# A nanobody against a helix and tail of RNA 2',3'-cyclic phosphodiesterase

A small serine sat in the middle of this site, on a helix face it shared with leucine, isoleucine and proline. The helix belonged to the target, a bacterial RNA 2',3'-cyclic phosphodiesterase, and the binder was a nanobody. Every structure here was computed, and each change in binding reflects how a prediction rated the mutant's interface, with nothing measured.

Target sequence: MFLALWPPPELATRLHRVATQQFADQHARCLTAAQIHLTLFYLGPSDTEQRRCAEKVATTLETPPFTLALSRLGHWPRPRVGWIAPEESPLGLITLVSRLQPGLGECGFRIDSRPWQAHLTLVRKLRRPPLSEAIEQPLLWPVSEFVLVESRTRPTGVEYRILQRWPLNDQDLRENHRLC

Starting nanobody: DVQLVESGGGLVQPGGSLRLSCAASGRGVSNLDMGWFRQAPGKAREFVVAILVNGYTIDAVSLEGRFTISRDNAKNTVYLQINSLRPEDTAVYYCASINLRLSSNKLVGVDADYWGQGTLVTVSS

Residues are numbered sequentially along each chain, without an antibody numbering scheme.

At the start, the nanobody's CDR2 gathered around that serine, target S98, with L52 resting against it and the backbones of V53 and N54 hydrogen bonding to it. CDR1 touched target P102 farther along the helix. CDR3 reached the helix, the neighbouring loops and N176 in the target's C-terminal tail. Each mutant was made from the running best and compared with it.

## CDR3 and CDR1 around the helix

The first mutant combined L100N and L102S in CDR3, and predicted binding was far weaker. The backbone of binder L100 had hydrogen bonded to target R99, while L102 had lain against target P64, L91 and T95. The mutant could not be placed reliably on the target. Putting serine against that largely nonpolar patch was a plausible cause, although the two edits could not be separated.

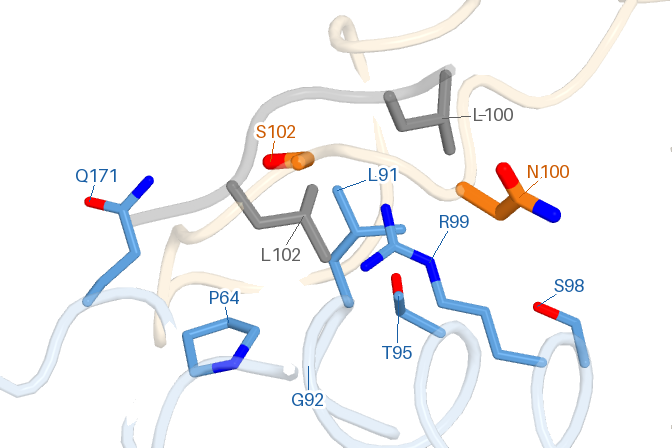
Binder edits L100N and L102S near target P64, L91, T95 and R99, with old side chains in gray, new ones in orange and target residues in blue. Here and below, any dashes link polar atoms that lie close in one sampled model; the text counts only contacts that most of the models share.

V110S, farther along CDR3, left the modelled interface about as good as before. Neither valine nor serine held a steady contact, yet the pose shifted. Binder D33 gained a salt bridge with target R99 as L100 lost its bond to that arginine, and N54 traded a hydrogen bond to target I94 for one to S98. These and other exchanges apparently balanced, and the edit was not kept.

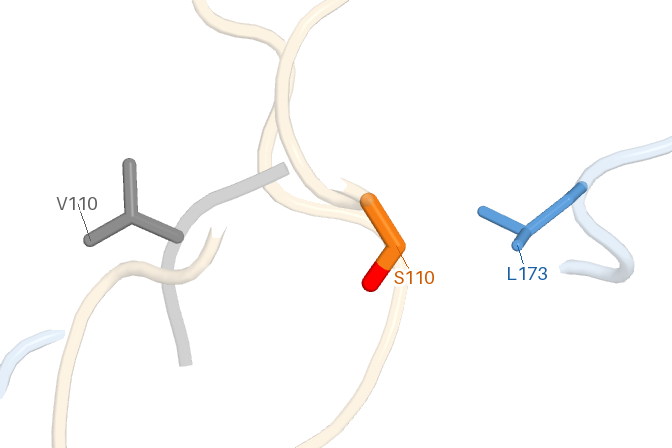
Binder V110S near target L173, with the old binder laid onto the new pose.

With V29A in CDR1, the modelled interface deteriorated. This position also had no steady contact before or after, but the nanobody moved, losing the hydrogen bonds from its V53 to target S98 and from its N54 to target I94. New packing of binder Y56 on target L91 did not compensate. The valine may have supported the loop shape from within.

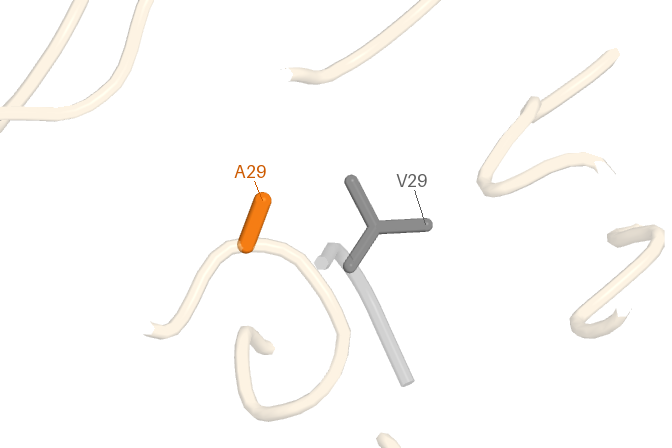
Binder V29A, with the old binder laid onto the new pose and no target residue close enough to draw.

## The tail and the helix face

R101F in CDR3 was predicted to diminish binding. The arginine had rested against target N176; phenylalanine met H177 instead, and binder V108 picked up target L173. This stretch of tail is rich in polar and acidic residues, so a flexible, positive side chain probably suited it better than an aromatic ring.

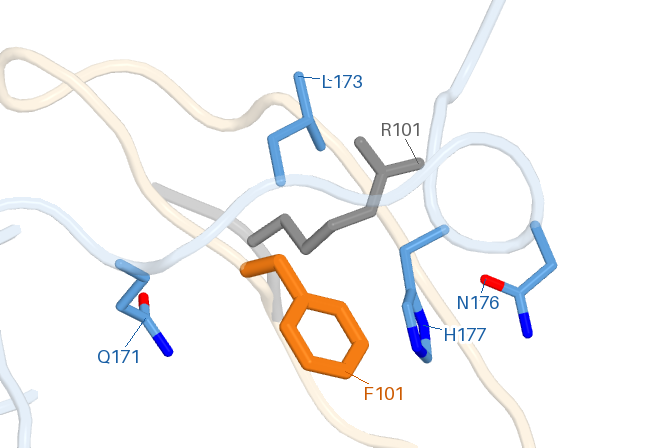
Binder R101F beside target Q171, L173, N176 and H177.

Pairing L52Y in CDR2 with R101N in CDR3 made predicted binding much weaker. The original residues had touched target S98 and N176, respectively, so the helix and tail contacts were altered together. No dependable pose emerged to show which change was responsible.

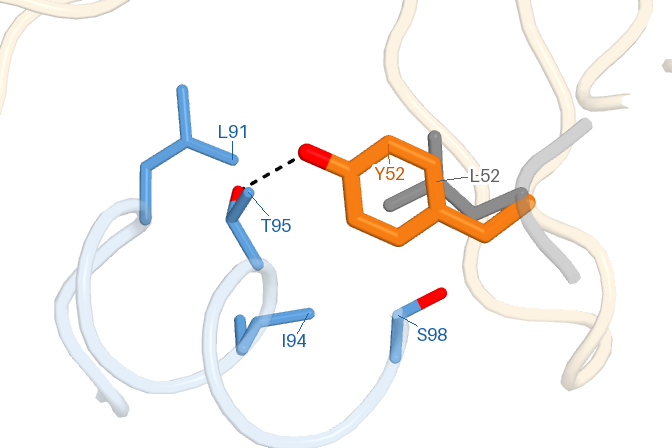
Binder L52Y beside target L91, I94, T95 and S98.

G28T in CDR1 made no appreciable difference to predicted binding. Neither residue engaged the target steadily, and the loop seemed to accept a branched side chain in place of glycine. The starting design remained the running best.

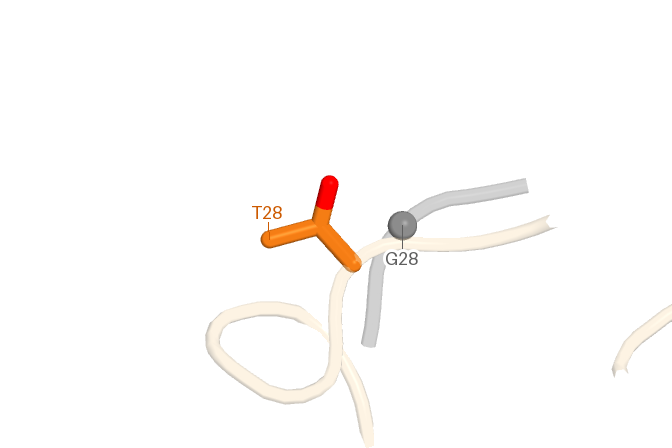
Binder G28T, with no target residue near enough to be shown.

The next mutant carried L52F and R101T, and its modelled interface deteriorated sharply. A ring replaced the leucine against target S98, and a short side chain replaced the arginine against target N176, leaving the placement too uncertain to read. Loss of the arginine was a reasonable suspect given R101F, but the extra bulk at binder position 52 could also have contributed.

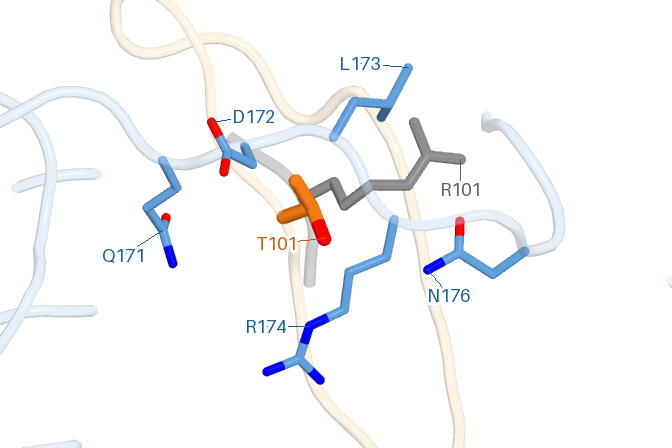
Binder R101T beside target Q171, D172, L173, R174 and N176.

V53H in CDR2 and S104H in CDR3 together weakened predicted binding. Binder H53 kept the valine's packing on target Q101 and P102 and hydrogen bonded to S98. H104 made a backbone hydrogen bond to target D170, which the serine had only grazed. Meanwhile, binder N54 lost its bonds to target I94 and S98. The new bonds may have come at the cost of how CDR2 sat on the helix, though neither histidine was tested alone.

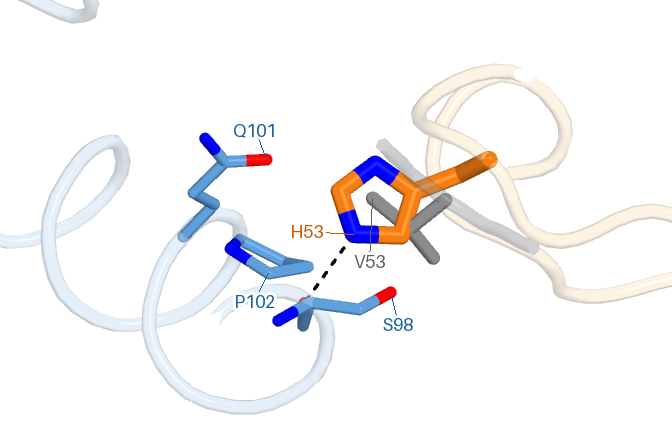
Binder V53H against target S98, Q101 and P102.

N54G in CDR2, combined with R101S, was predicted to diminish binding severely. The asparagine had hydrogen bonded to the backbone of target I94 and lain against S98, and the arginine had reached target N176. The mutant found no convincing pose. Trimming both side chains presumably removed support at helix and tail alike, and glycine may also have loosened CDR2.

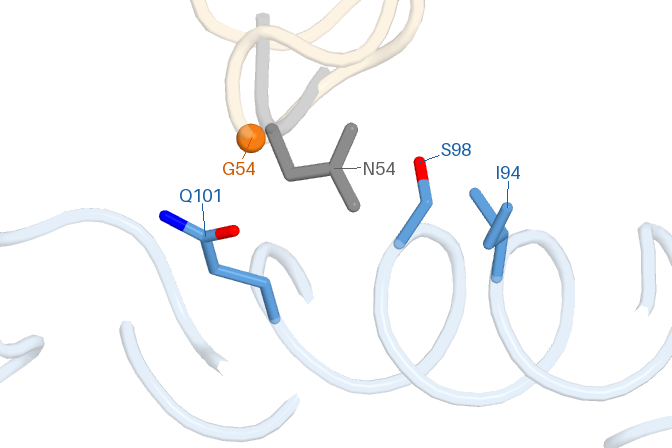
Binder N54G near target I94, S98 and Q101.

## The far end of CDR3 and the tip of CDR2

When D111G and D113F were made together in CDR3, the modelled interface deteriorated. Binder position 111 only brushed target L179 with either residue, and position 113 had no steady partner in either design. Over in CDR2, N54 lost its hydrogen bond to the backbone of target I94. The local contacts did not explain the result, so an indirect effect of loop shape seemed possible.

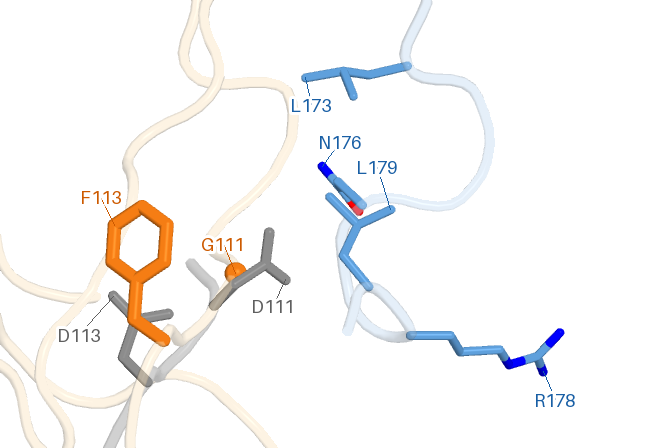
Binder D111G and D113F with target L173, N176, R178 and L179.

With N54L and D111K, predicted binding was stronger. Leucine gave up the asparagine's hydrogen bond to target I94 but kept the backbone bond to S98, and it nestled against target I94, V97, S98 and W116. K111 made no steady contact. The pose shifted: binder N105 left target F66 and bonded to the backbone of L91, while binder L52 lost its packing on target S98 and V53 its bond to it.

Covering the hydrophobic patch beside the serine was the likeliest source of the gain, although the charge reversal at binder position 111 could have helped. This mutant became the running best, and both edits were carried forward.

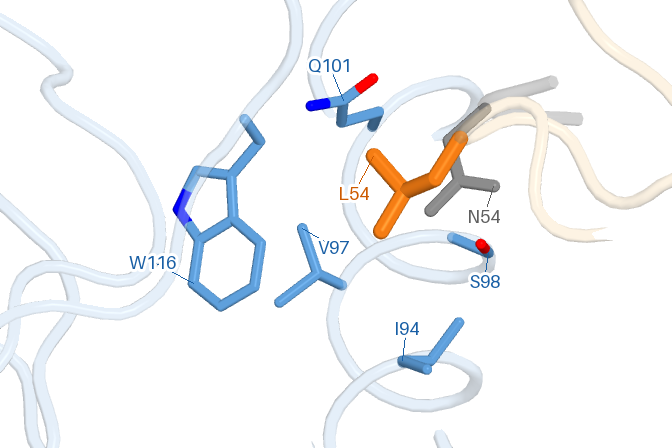
Binder N54L among target I94, V97, S98, Q101 and W116.

On that background, L54A with V110S made predicted binding far weaker. The leucine had spanned the patch from target I94 to W116, whereas V110 only skimmed target E175, H177 and L179. No trustworthy pose remained. Because V110S alone had been neutral, albeit in the earlier background, the simplest inference was that alanine was too short to cover the patch.

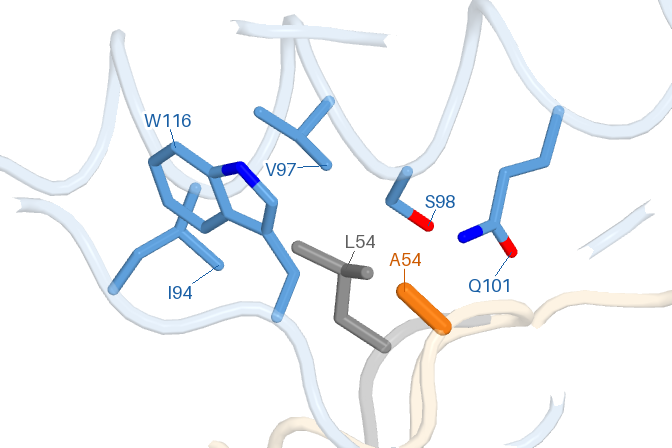
Binder L54A with target I94, V97, S98, Q101 and W116.

Y56W, a single edit in CDR2, caused the modelled interface to deteriorate greatly. Tyrosine had lain across target L91 and I94, and tryptophan retained only I94. Nearby, binder L54 lost both its packing on target I94 and its backbone bond to S98. The larger ring probably crowded the leucine out of position, which would explain why one aromatic residue could not stand in for another.

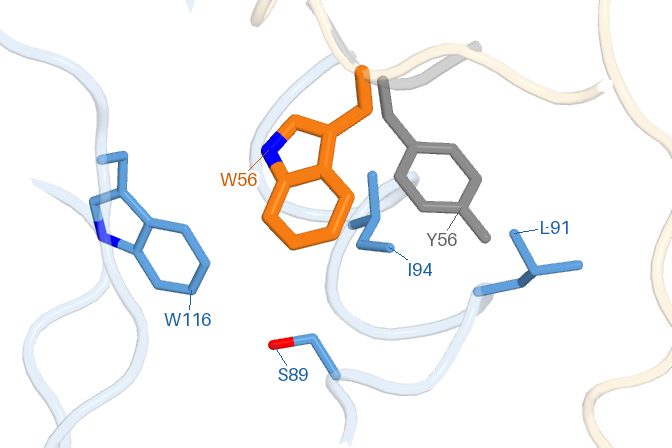
Binder Y56W near target S89, L91, I94 and W116.

## The edges and centre of the site

A112V in CDR3 was predicted to boost binding. Alanine had made no steady contact, whereas valine reached target H177 in the tail. Its extra methyl groups seemed to close a gap against the histidine without disturbing contacts elsewhere. The edit joined N54L and D111K in the running best.

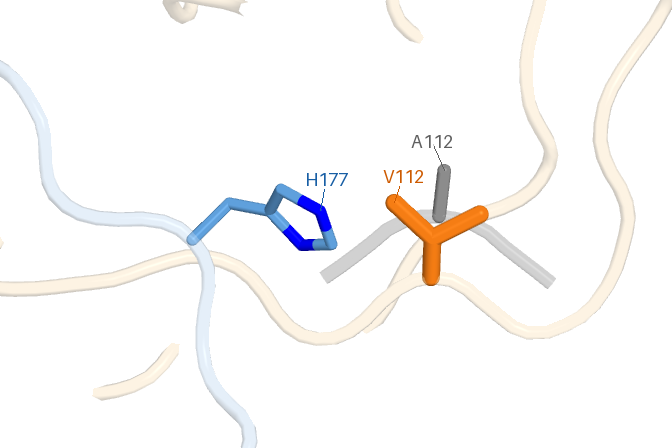
Binder A112V beside target H177.

G28T was then tried on this newer background, and predicted binding was again essentially unchanged. This CDR1 position still had no lasting contact with the target as either glycine or threonine, and the edit was not carried forward.

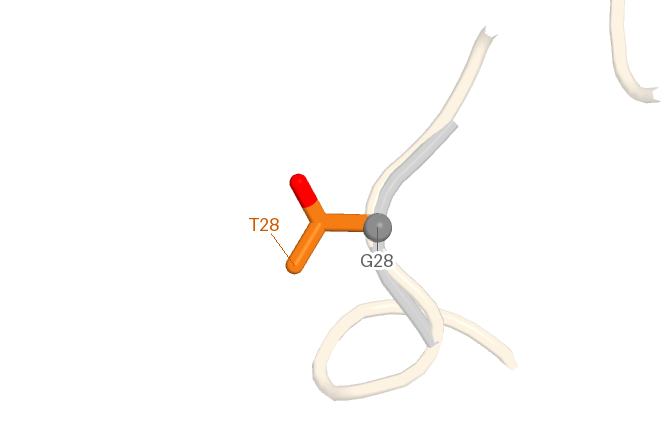
Binder G28T, with no target residue within drawing distance.

L52Y in CDR2 came with L100V in CDR3, and the modelled interface improved. L52 had by now been only in glancing contact with the helix. Tyrosine pressed against target I94, T95 and S98 and hydrogen bonded to T95, a good match for a surface mixing nonpolar groups and hydroxyls. V100 kept the leucine's backbone bond to target Q171 and added packing on T95. Elsewhere, binder V108 gained a main-chain hydrogen bond with target L179, and Y56 lost target L91.

Both edits were kept, and neither could take the credit alone. The earlier result of L52Y with R101N therefore probably reflected the missing arginine or the different background more than any general intolerance of tyrosine.

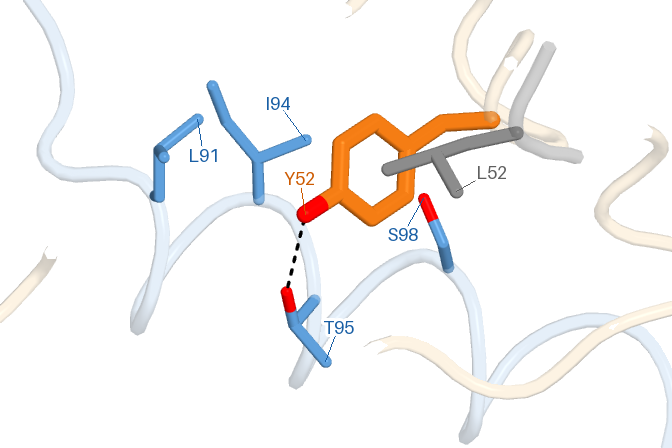
Binder L52Y against target L91, I94, T95 and S98.

## The whole interface

That mutant was the best design overall. It carried L52Y, N54L, L100V, D111K and A112V, its predicted binding was far stronger than at the start, and its interface was modelled with confidence.

Final nanobody: DVQLVESGGGLVQPGGSLRLSCAASGRGVSNLDMGWFRQAPGKAREFVVAIYVLGYTIDAVSLEGRFTISRDNAKNTVYLQINSLRPEDTAVYYCASINVRLSSNKLVGVKVDYWGQGTLVTVSS

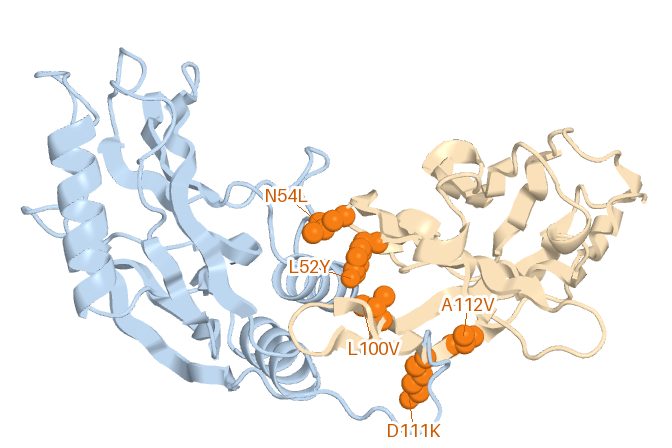
The whole final complex, with the target in pale blue, the binder in pale orange and the side chains that differ from the start as orange spheres.

On the helix, the predictions favored close, mostly hydrophobic packing around target T95 and S98. The preferred binder had leucine at 54 to cover target I94, V97 and W116, tyrosine at 52 together with valine at 100 to meet T95, and tyrosine at 56 beside I94. Binder V53 and L102 supplied further nonpolar contacts. Salt bridges from binder R27 to target E106 and from binder D33 to target R99 accompanied this packing, though neither was tested directly.

Along the tail, the predictions favored arginine at binder position 101, which finally lay along target Q171, L173 and N176 and bonded to the backbone of D172. They also preferred valine to alanine at 112, where it joined framework residues F37 and W115 around target H177. Binder V108 and V110 paired their backbones with target L179 and H177, respectively.

The changes to avoid, by these predictions, were replacing binder R101, enlarging Y56 to tryptophan and trimming V29, even though it made no steady contact. Paired edits also argued, less directly, against very small residues at 54, small polar ones at 100 and 102, histidines at 53 and 104, and glycine at 111 with phenylalanine at 113. Overall, the predictions favored side chains sized to cover the helix's nonpolar patches without displacing their neighbours, with a long, positive one kept against the tail.